Interviewer: What chemical problem does this site pose?

Designer: The target is ribosomal protein L29 from Rhizobiaceae. Its helices present leucines and isoleucines bordered by glutamates and arginines, so a binder has to cover greasy surface while accommodating charges of both signs. The structures and binding effects discussed here are all computed, with nothing measured.

Interviewer: The target sequence is: MTEADLLREEIAELDAQIFRLKGSMNKGDNGVKLSKLAIITRLRDRCQRSLKALDRRNQEGAAA

The starting minibinder, our first parent, is: ELTAIEIIKLINNSSVNYKSLSQYIKRNGDEELIRRIIKFISLFIDEIEKFLKENKPDKKEKKKLKKLLKSLKKVKKLLKKKK

Modelled complex:
């Protein structure tokens, strides 16, 4: 399993958790759910940036 | 995919079975997978620490986040001992 495959799996799980948190929220929902959402959204964005950097490096390597 | 599920369970749950998580990763992972999981856990720790510094959550939120942080640090330590 490649590093890119692992990153894609991590992003998919983080996206699933973001979806579940958003779906369970209603007006007035507070605290712990909002904290979790903020944390995992930032983590997911970092994983996606790492994946994009890895894909760009692989494409550049292949093109050579 | 099971590895990502186990780590994400820490987000949804105040209880953490970090010993079972570490054993699962060691049983199913080669050295490259374990190294990748350690990197993911390190990113997760970093984001939690940033959130605590930047956002000043209330006592209930802070307690849950600190427990999660402690659990992630313990899993990371256990994985690094057995690479």

Is I8->T + R36->E + E47->F tolerated without loss of affinity?

Designer: No, predicted affinity falls sharply. In the parent, binder I8 lies against target E13, L14 and Q17. Binder R36 forms salt bridges with target E3 and E10, and binder E47 forms one with target R46. The mutant has no reliable docked structure. Reversing one charge and erasing another could both be costly, but the substitutions can't be judged separately.

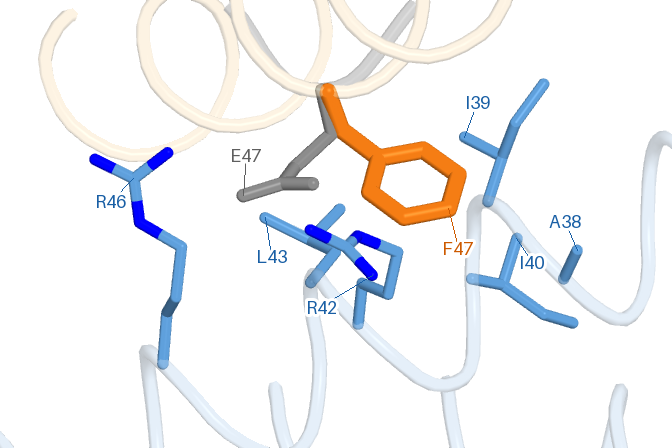
E47->F overlaid on the parent's pose near target R42, L43 and R46, with the old side chain gray, the new one orange and target residues blue. Here and below, any dashes link polar atoms that lie close in one sampled model; the text follows the consensus of the predictions, so the two can differ.

Interviewer: Would R36->M + F44->M + E61->L hurt how the binder sticks?

Designer: Yes, it's predicted to hurt badly, and the placement becomes uncertain. Binder F44 covers target I39 and L43, while binder E61 hydrogen-bonds to target S35 and the backbone of V32. Leucine can't supply those bonds, and methionine can't keep R36's salt bridges. Any of the three might be responsible.

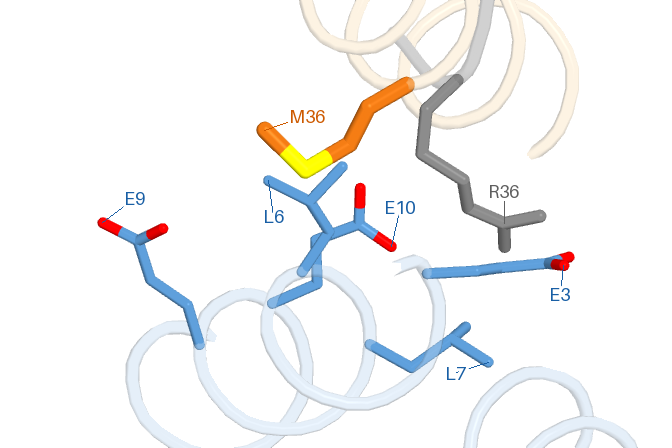
R36->M overlaid on the parent's pose near target E3, L6, L7 and E10.

Interviewer: Does F51->D give the target a stronger partner?

Designer: No, a much weaker one is predicted. Binder F51, in helix 3, rests on target S35, A38 and I39. No dependable pose emerges with aspartate, which presumably covers too little and puts a charge against a largely nonpolar patch.

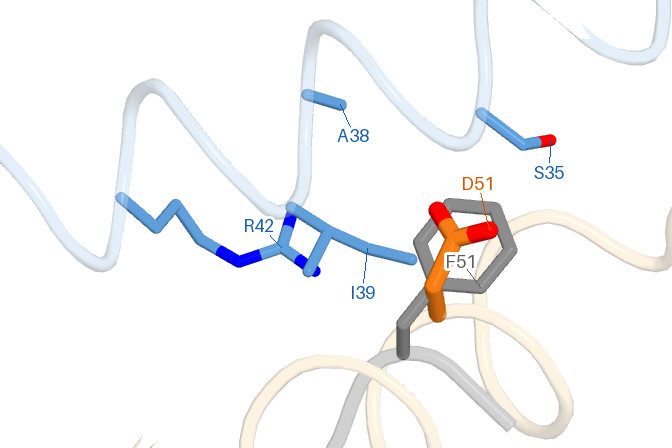
F51->D beside target S35, A38, I39 and R42.

Interviewer: Can the binder take F51->Y without losing affinity?

Designer: No, affinity is predicted to drop. Tyrosine keeps the ring and adds a hydroxyl, which may not fit beside target S35, A38 and I39. That is only an inference, since the mutant's position on the target is unresolved.

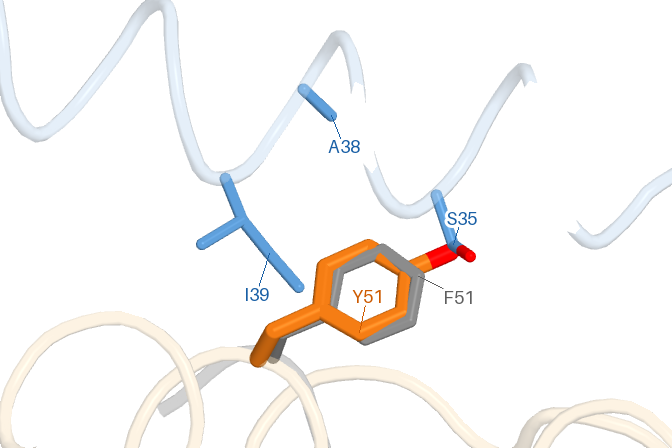
F51->Y beside target S35, A38 and I39.

Interviewer: Would E61->D harm binding?

Designer: Yes, it's expected to. Binder E61 reaches from helix 4 to target G31, V32 and S35. Aspartate keeps the charge with one less methylene, so it may present its carboxylate poorly to the hydrogen-bond partners there. No trustworthy pose is available to check that.

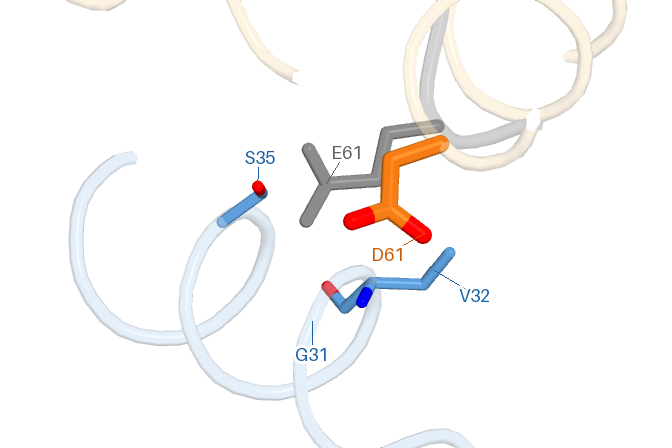
E61->D beside target G31, V32 and S35.

Interviewer: Does F44->D + E47->R + E61->R make a stronger partner?

Designer: No, the prediction is a weaker one, with no settled binding mode. A charge replaces the ring covering target I39 and L43, arginine replaces the acid paired with target R46, and E61's hydrogen bonds are put at risk. Each is a plausible liability.

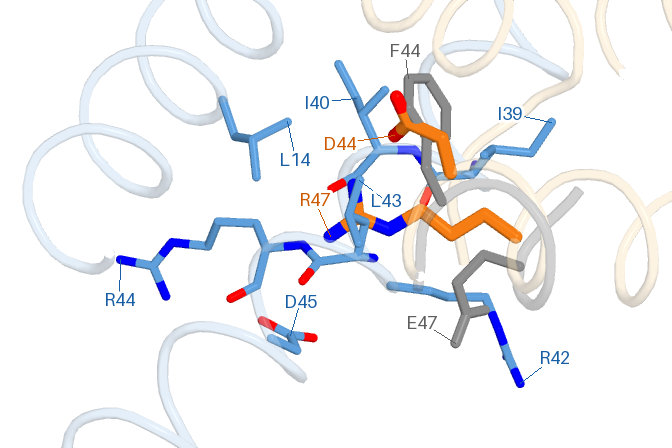
F44->D + E47->R overlaid on the parent's pose near target I39, R42 and L43.

Interviewer: Is R36->V tolerated?

Designer: No, computed affinity declines, and the docking is uncertain. Besides pairing with two glutamates, binder R36 lies along target L6 and L7. Valine suits leucines chemically, but it is probably too short here and offers the acids nothing.

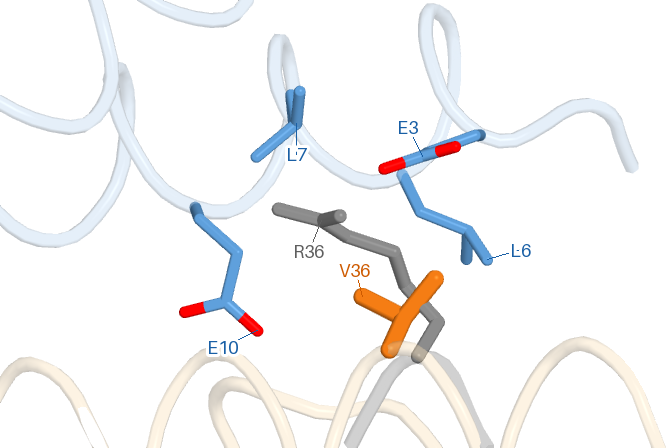
R36->V beside target E3, L6, L7 and E10.

Interviewer: Would I48->V hurt the binder's grip?

Designer: No, it should actually help, and this mutant becomes the parent. Binder position 48, in helix 3, touches target I39 both before and after. Removing one carbon might let the helix seat more comfortably, but the contacts don't explain the gain.

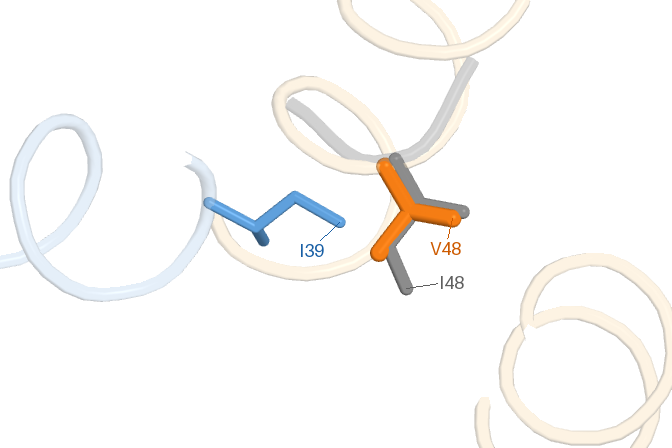
I48->V beside target I39.

Interviewer: Does R36->T give the target a stronger partner than this new parent?

Designer: No, a far weaker one in the prediction. In this parent, binder R36 hydrogen-bonds to the backbone of target T2 and touches E3 and L6. Threonine leaves no convincing pose. Like valine, it is short and branched near the backbone, so it probably lacks the reach.

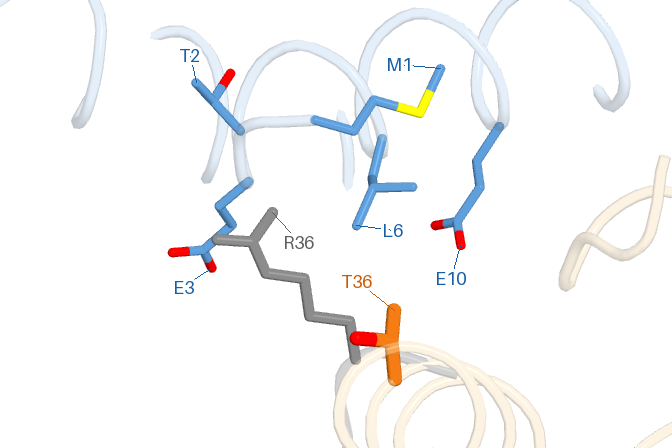
R36->T beside target T2, E3, L6 and E10.

Interviewer: Does affinity survive I8->Q + R36->D + D46->N?

Designer: No, a large loss is predicted, with no clear placement. Binder position 8 turns polar beside target L14, position 36 brings an acid toward target glutamates, and position 46 gives up the charge that pairs with target R46. Their shares of the loss are unknown.

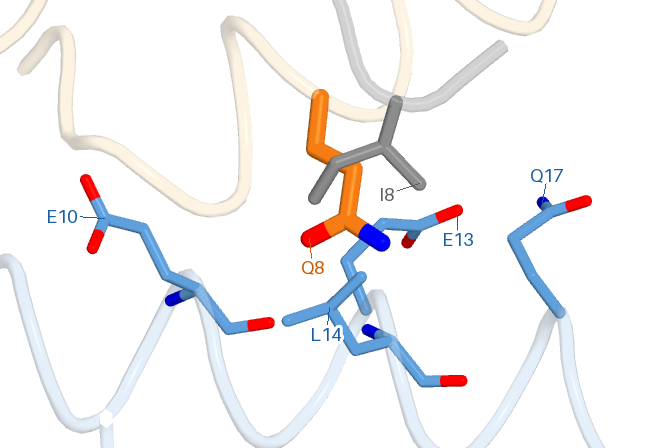
I8->Q overlaid on the parent's pose near target E10, E13, L14 and Q17.

Interviewer: Would R36->H weaken binding?

Designer: No, it should strengthen it, so the substitution is carried forward. Arginine's contacts with target T2 and E3 go. Histidine keeps L6, adds L7 and E10, and hydrogen-bonds to E10. Its compact polar ring seems to serve the leucines and the acid together.

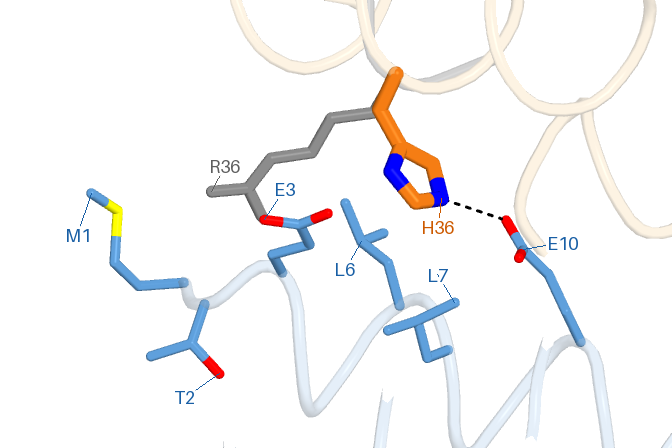
R36->H beside target E3, L6, L7 and E10.

Interviewer: Is F51->L a stronger partner for the target?

Designer: No, it's modelled as much weaker. Leucine still touches target S35 and I39 but loses A38. The binder's far end also shifts: I8 leaves target E10 and E13, T3 meets target E9, and the backbones of A4 and I5 bond to target E10. Hydrophobicity alone seems insufficient at 51, where a flat ring may fit better.

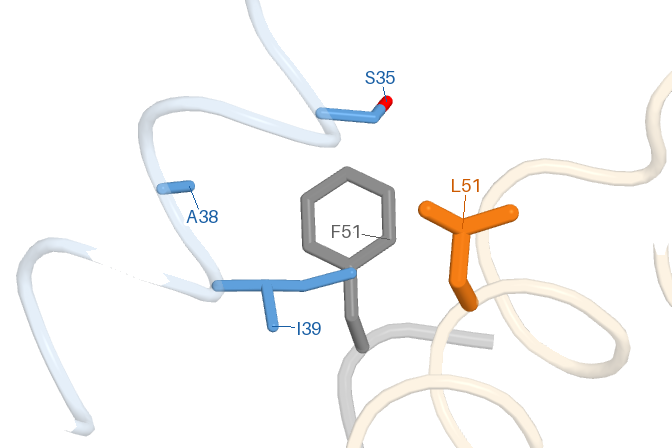
F51->L beside target S35, A38 and I39.

Interviewer: Is K64->S tolerated?

Designer: Yes, with predicted affinity about unchanged, so the parent stays. Both side chains touch target V32 from binder helix 4, which suggests that lysine's length and charge add little.

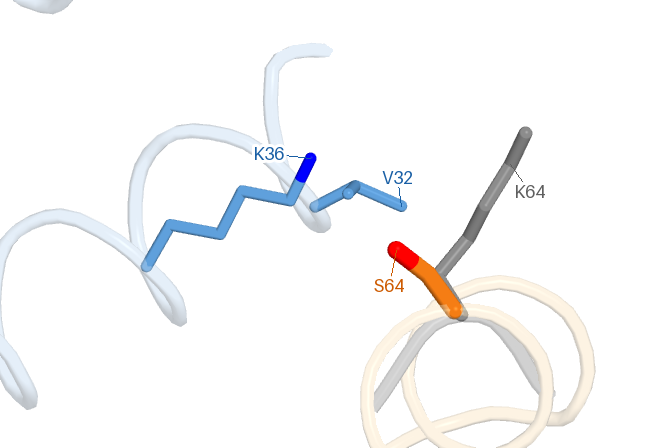
K64->S beside target V32 and K36.

Interviewer: Would F40->V + F51->H + E61->S hurt how the binder sticks?

Designer: No, it's predicted to help, and all three enter the parent. Binder F40 lies against target E10, L43 and C47, whereas valine only grazes the first two. Binder H51 keeps a ring on target S35 and I39 and adds a hydrogen bond to S35. Binder S61 bonds to the backbone of target G31 and V32, where the parent's glutamate by now only touches them. The new bonds may outweigh the lost packing, but no single substitution can be credited.

Interviewer: Does anything move elsewhere?

Designer: Binder T3 gains target E9 and E10, A4 trades packing for a backbone bond to E10, and I8 leaves E10 and E13. F51->L shows a similar shift and also loses target A38, so neither feature alone explains either outcome.

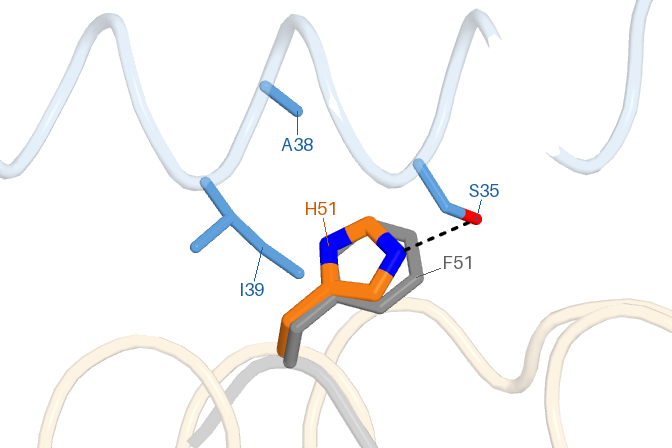
F51->H beside target S35, A38 and I39.

Interviewer: Does E6->Q + S15->A + Y24->D yield a stronger partner?

Designer: No, a far weaker one is expected, with no credible pose. Binder E6 sits against target E13, so neutralizing it ought to ease repulsion. Binder S15, in a loop, and Y24, in helix 2, have no lasting contact with the target. The interface doesn't account for this loss, though the binder's own fold might suffer.

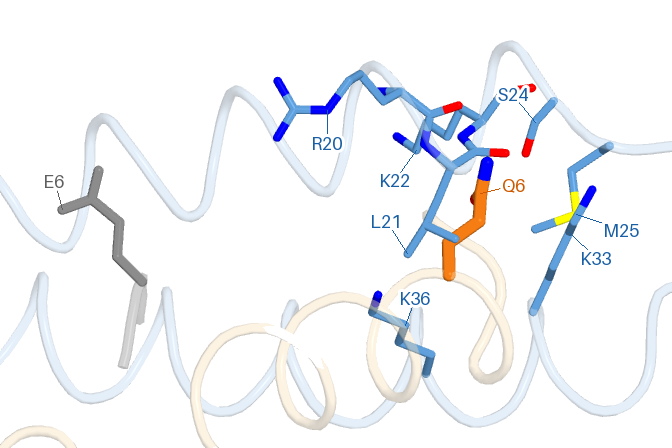
E6->Q overlaid on the parent's pose, with target R20, L21, K22 and K36 among the residues drawn.

Interviewer: Is binder L43->M tolerated without loss of affinity?

Designer: Yes, computed affinity is essentially level, and the parent keeps leucine. Methionine retains the contact with the target's own L43 and also reaches target R46. That extra touch brings no evident benefit.

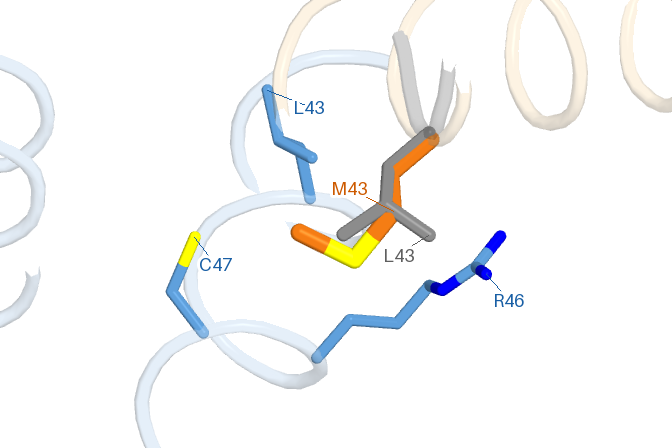
Binder L43->M beside target L43, R46 and C47.

Interviewer: Would R35->D hurt binding?

Designer: No, it likely has no real effect, and the parent is retained. Although next to H36 in binder helix 3, neither residue makes steady contact with the target, which probably explains why a charge reversal matters so little.

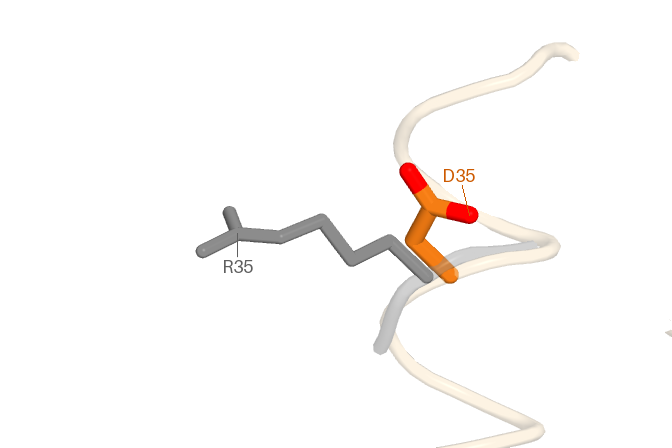
R35->D, with no target residue near enough to draw.

Interviewer: Does V48->K offer the target a stronger partner?

Designer: No, a much weaker one is predicted, and its placement is uncertain. Binder V48 sits against target I39. Lysine would bring a long, charged side chain into a nonpolar contact that seems to prefer something small.

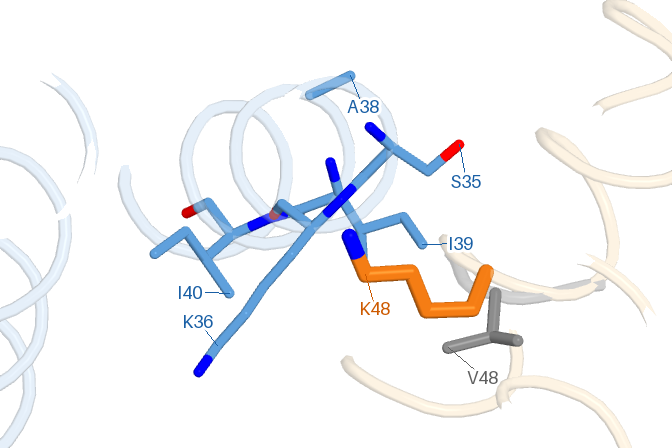
V48->K overlaid on the parent's pose near target S35, K36 and I39.

Interviewer: Is H36->Y tolerated?

Designer: No, predicted affinity drops steeply. Tyrosine still hydrogen-bonds to target E10 and touches L6, but loses the packing against L7 and E10. Binder T3 and A4 also lose their hold on target E9 and E10. The longer side chain may push this end of the interface apart, so the hydrogen bond alone appears insufficient.

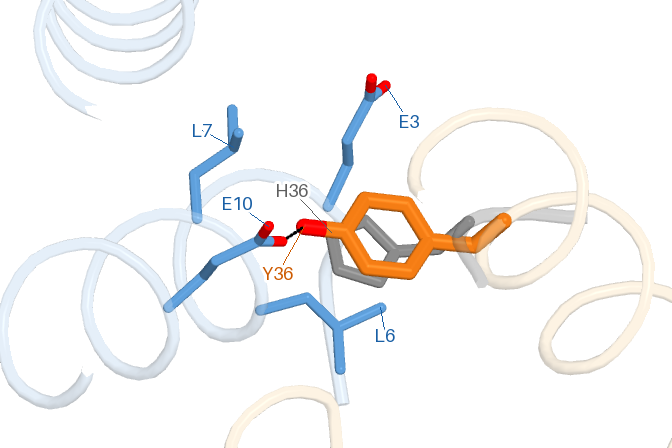
H36->Y beside target E3, L6, L7 and E10.

Interviewer: Which design is best overall?

Designer: The one carrying R36->H + F40->V + I48->V + F51->H + E61->S. It is predicted to bind far better than the start, and its interface is modelled with confidence.

Its sequence is: ELTAIEIIKLINNSSVNYKSLSQYIKRNGDEELIRHIIKVISLFIDEVEKHLKENKPDKKSKKKLKKLLKSLKKVKKLLKKKK

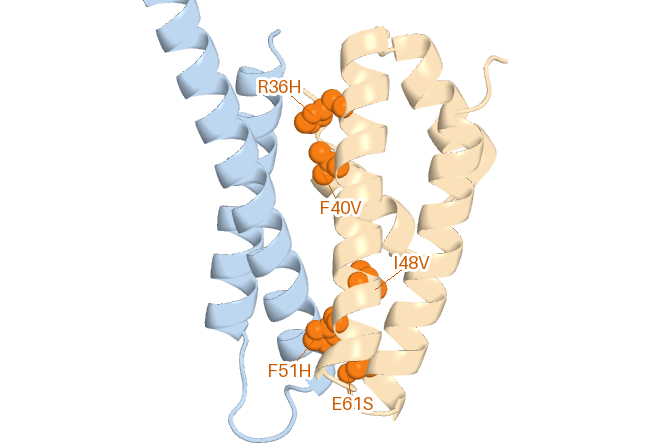
The final complex, with the target pale blue, the binder pale orange and side chains that differ from the start as orange spheres.

Interviewer: What does this target want from a binder?

Designer: The predictions favor a nonpolar center with compact hydrogen-bonding groups around it. At binder 36, histidine does best, covering target L6 and L7 while bonding to E10. At binder 48, they favor a small hydrophobe against target I39. Binder 51 accepts phenylalanine, or histidine bonded to target S35. That histidine, serine at 61 against the target backbone and valine at 40 are supported only as a set.

The best model also has binder F44, L43 and L65 on the target's I39 and L43 patch, binder D46 and E47 paired with the target's arginines, and the backbone of binder A4 and I5 bonded to target E10. Of these, only 43 is varied alone, and it accepts methionine. Binder 35 and 64 also look permissive.

The predictions argue against valine, threonine or tyrosine at binder 36, lysine at 48, aspartate, leucine or tyrosine at 51, and aspartate at 61.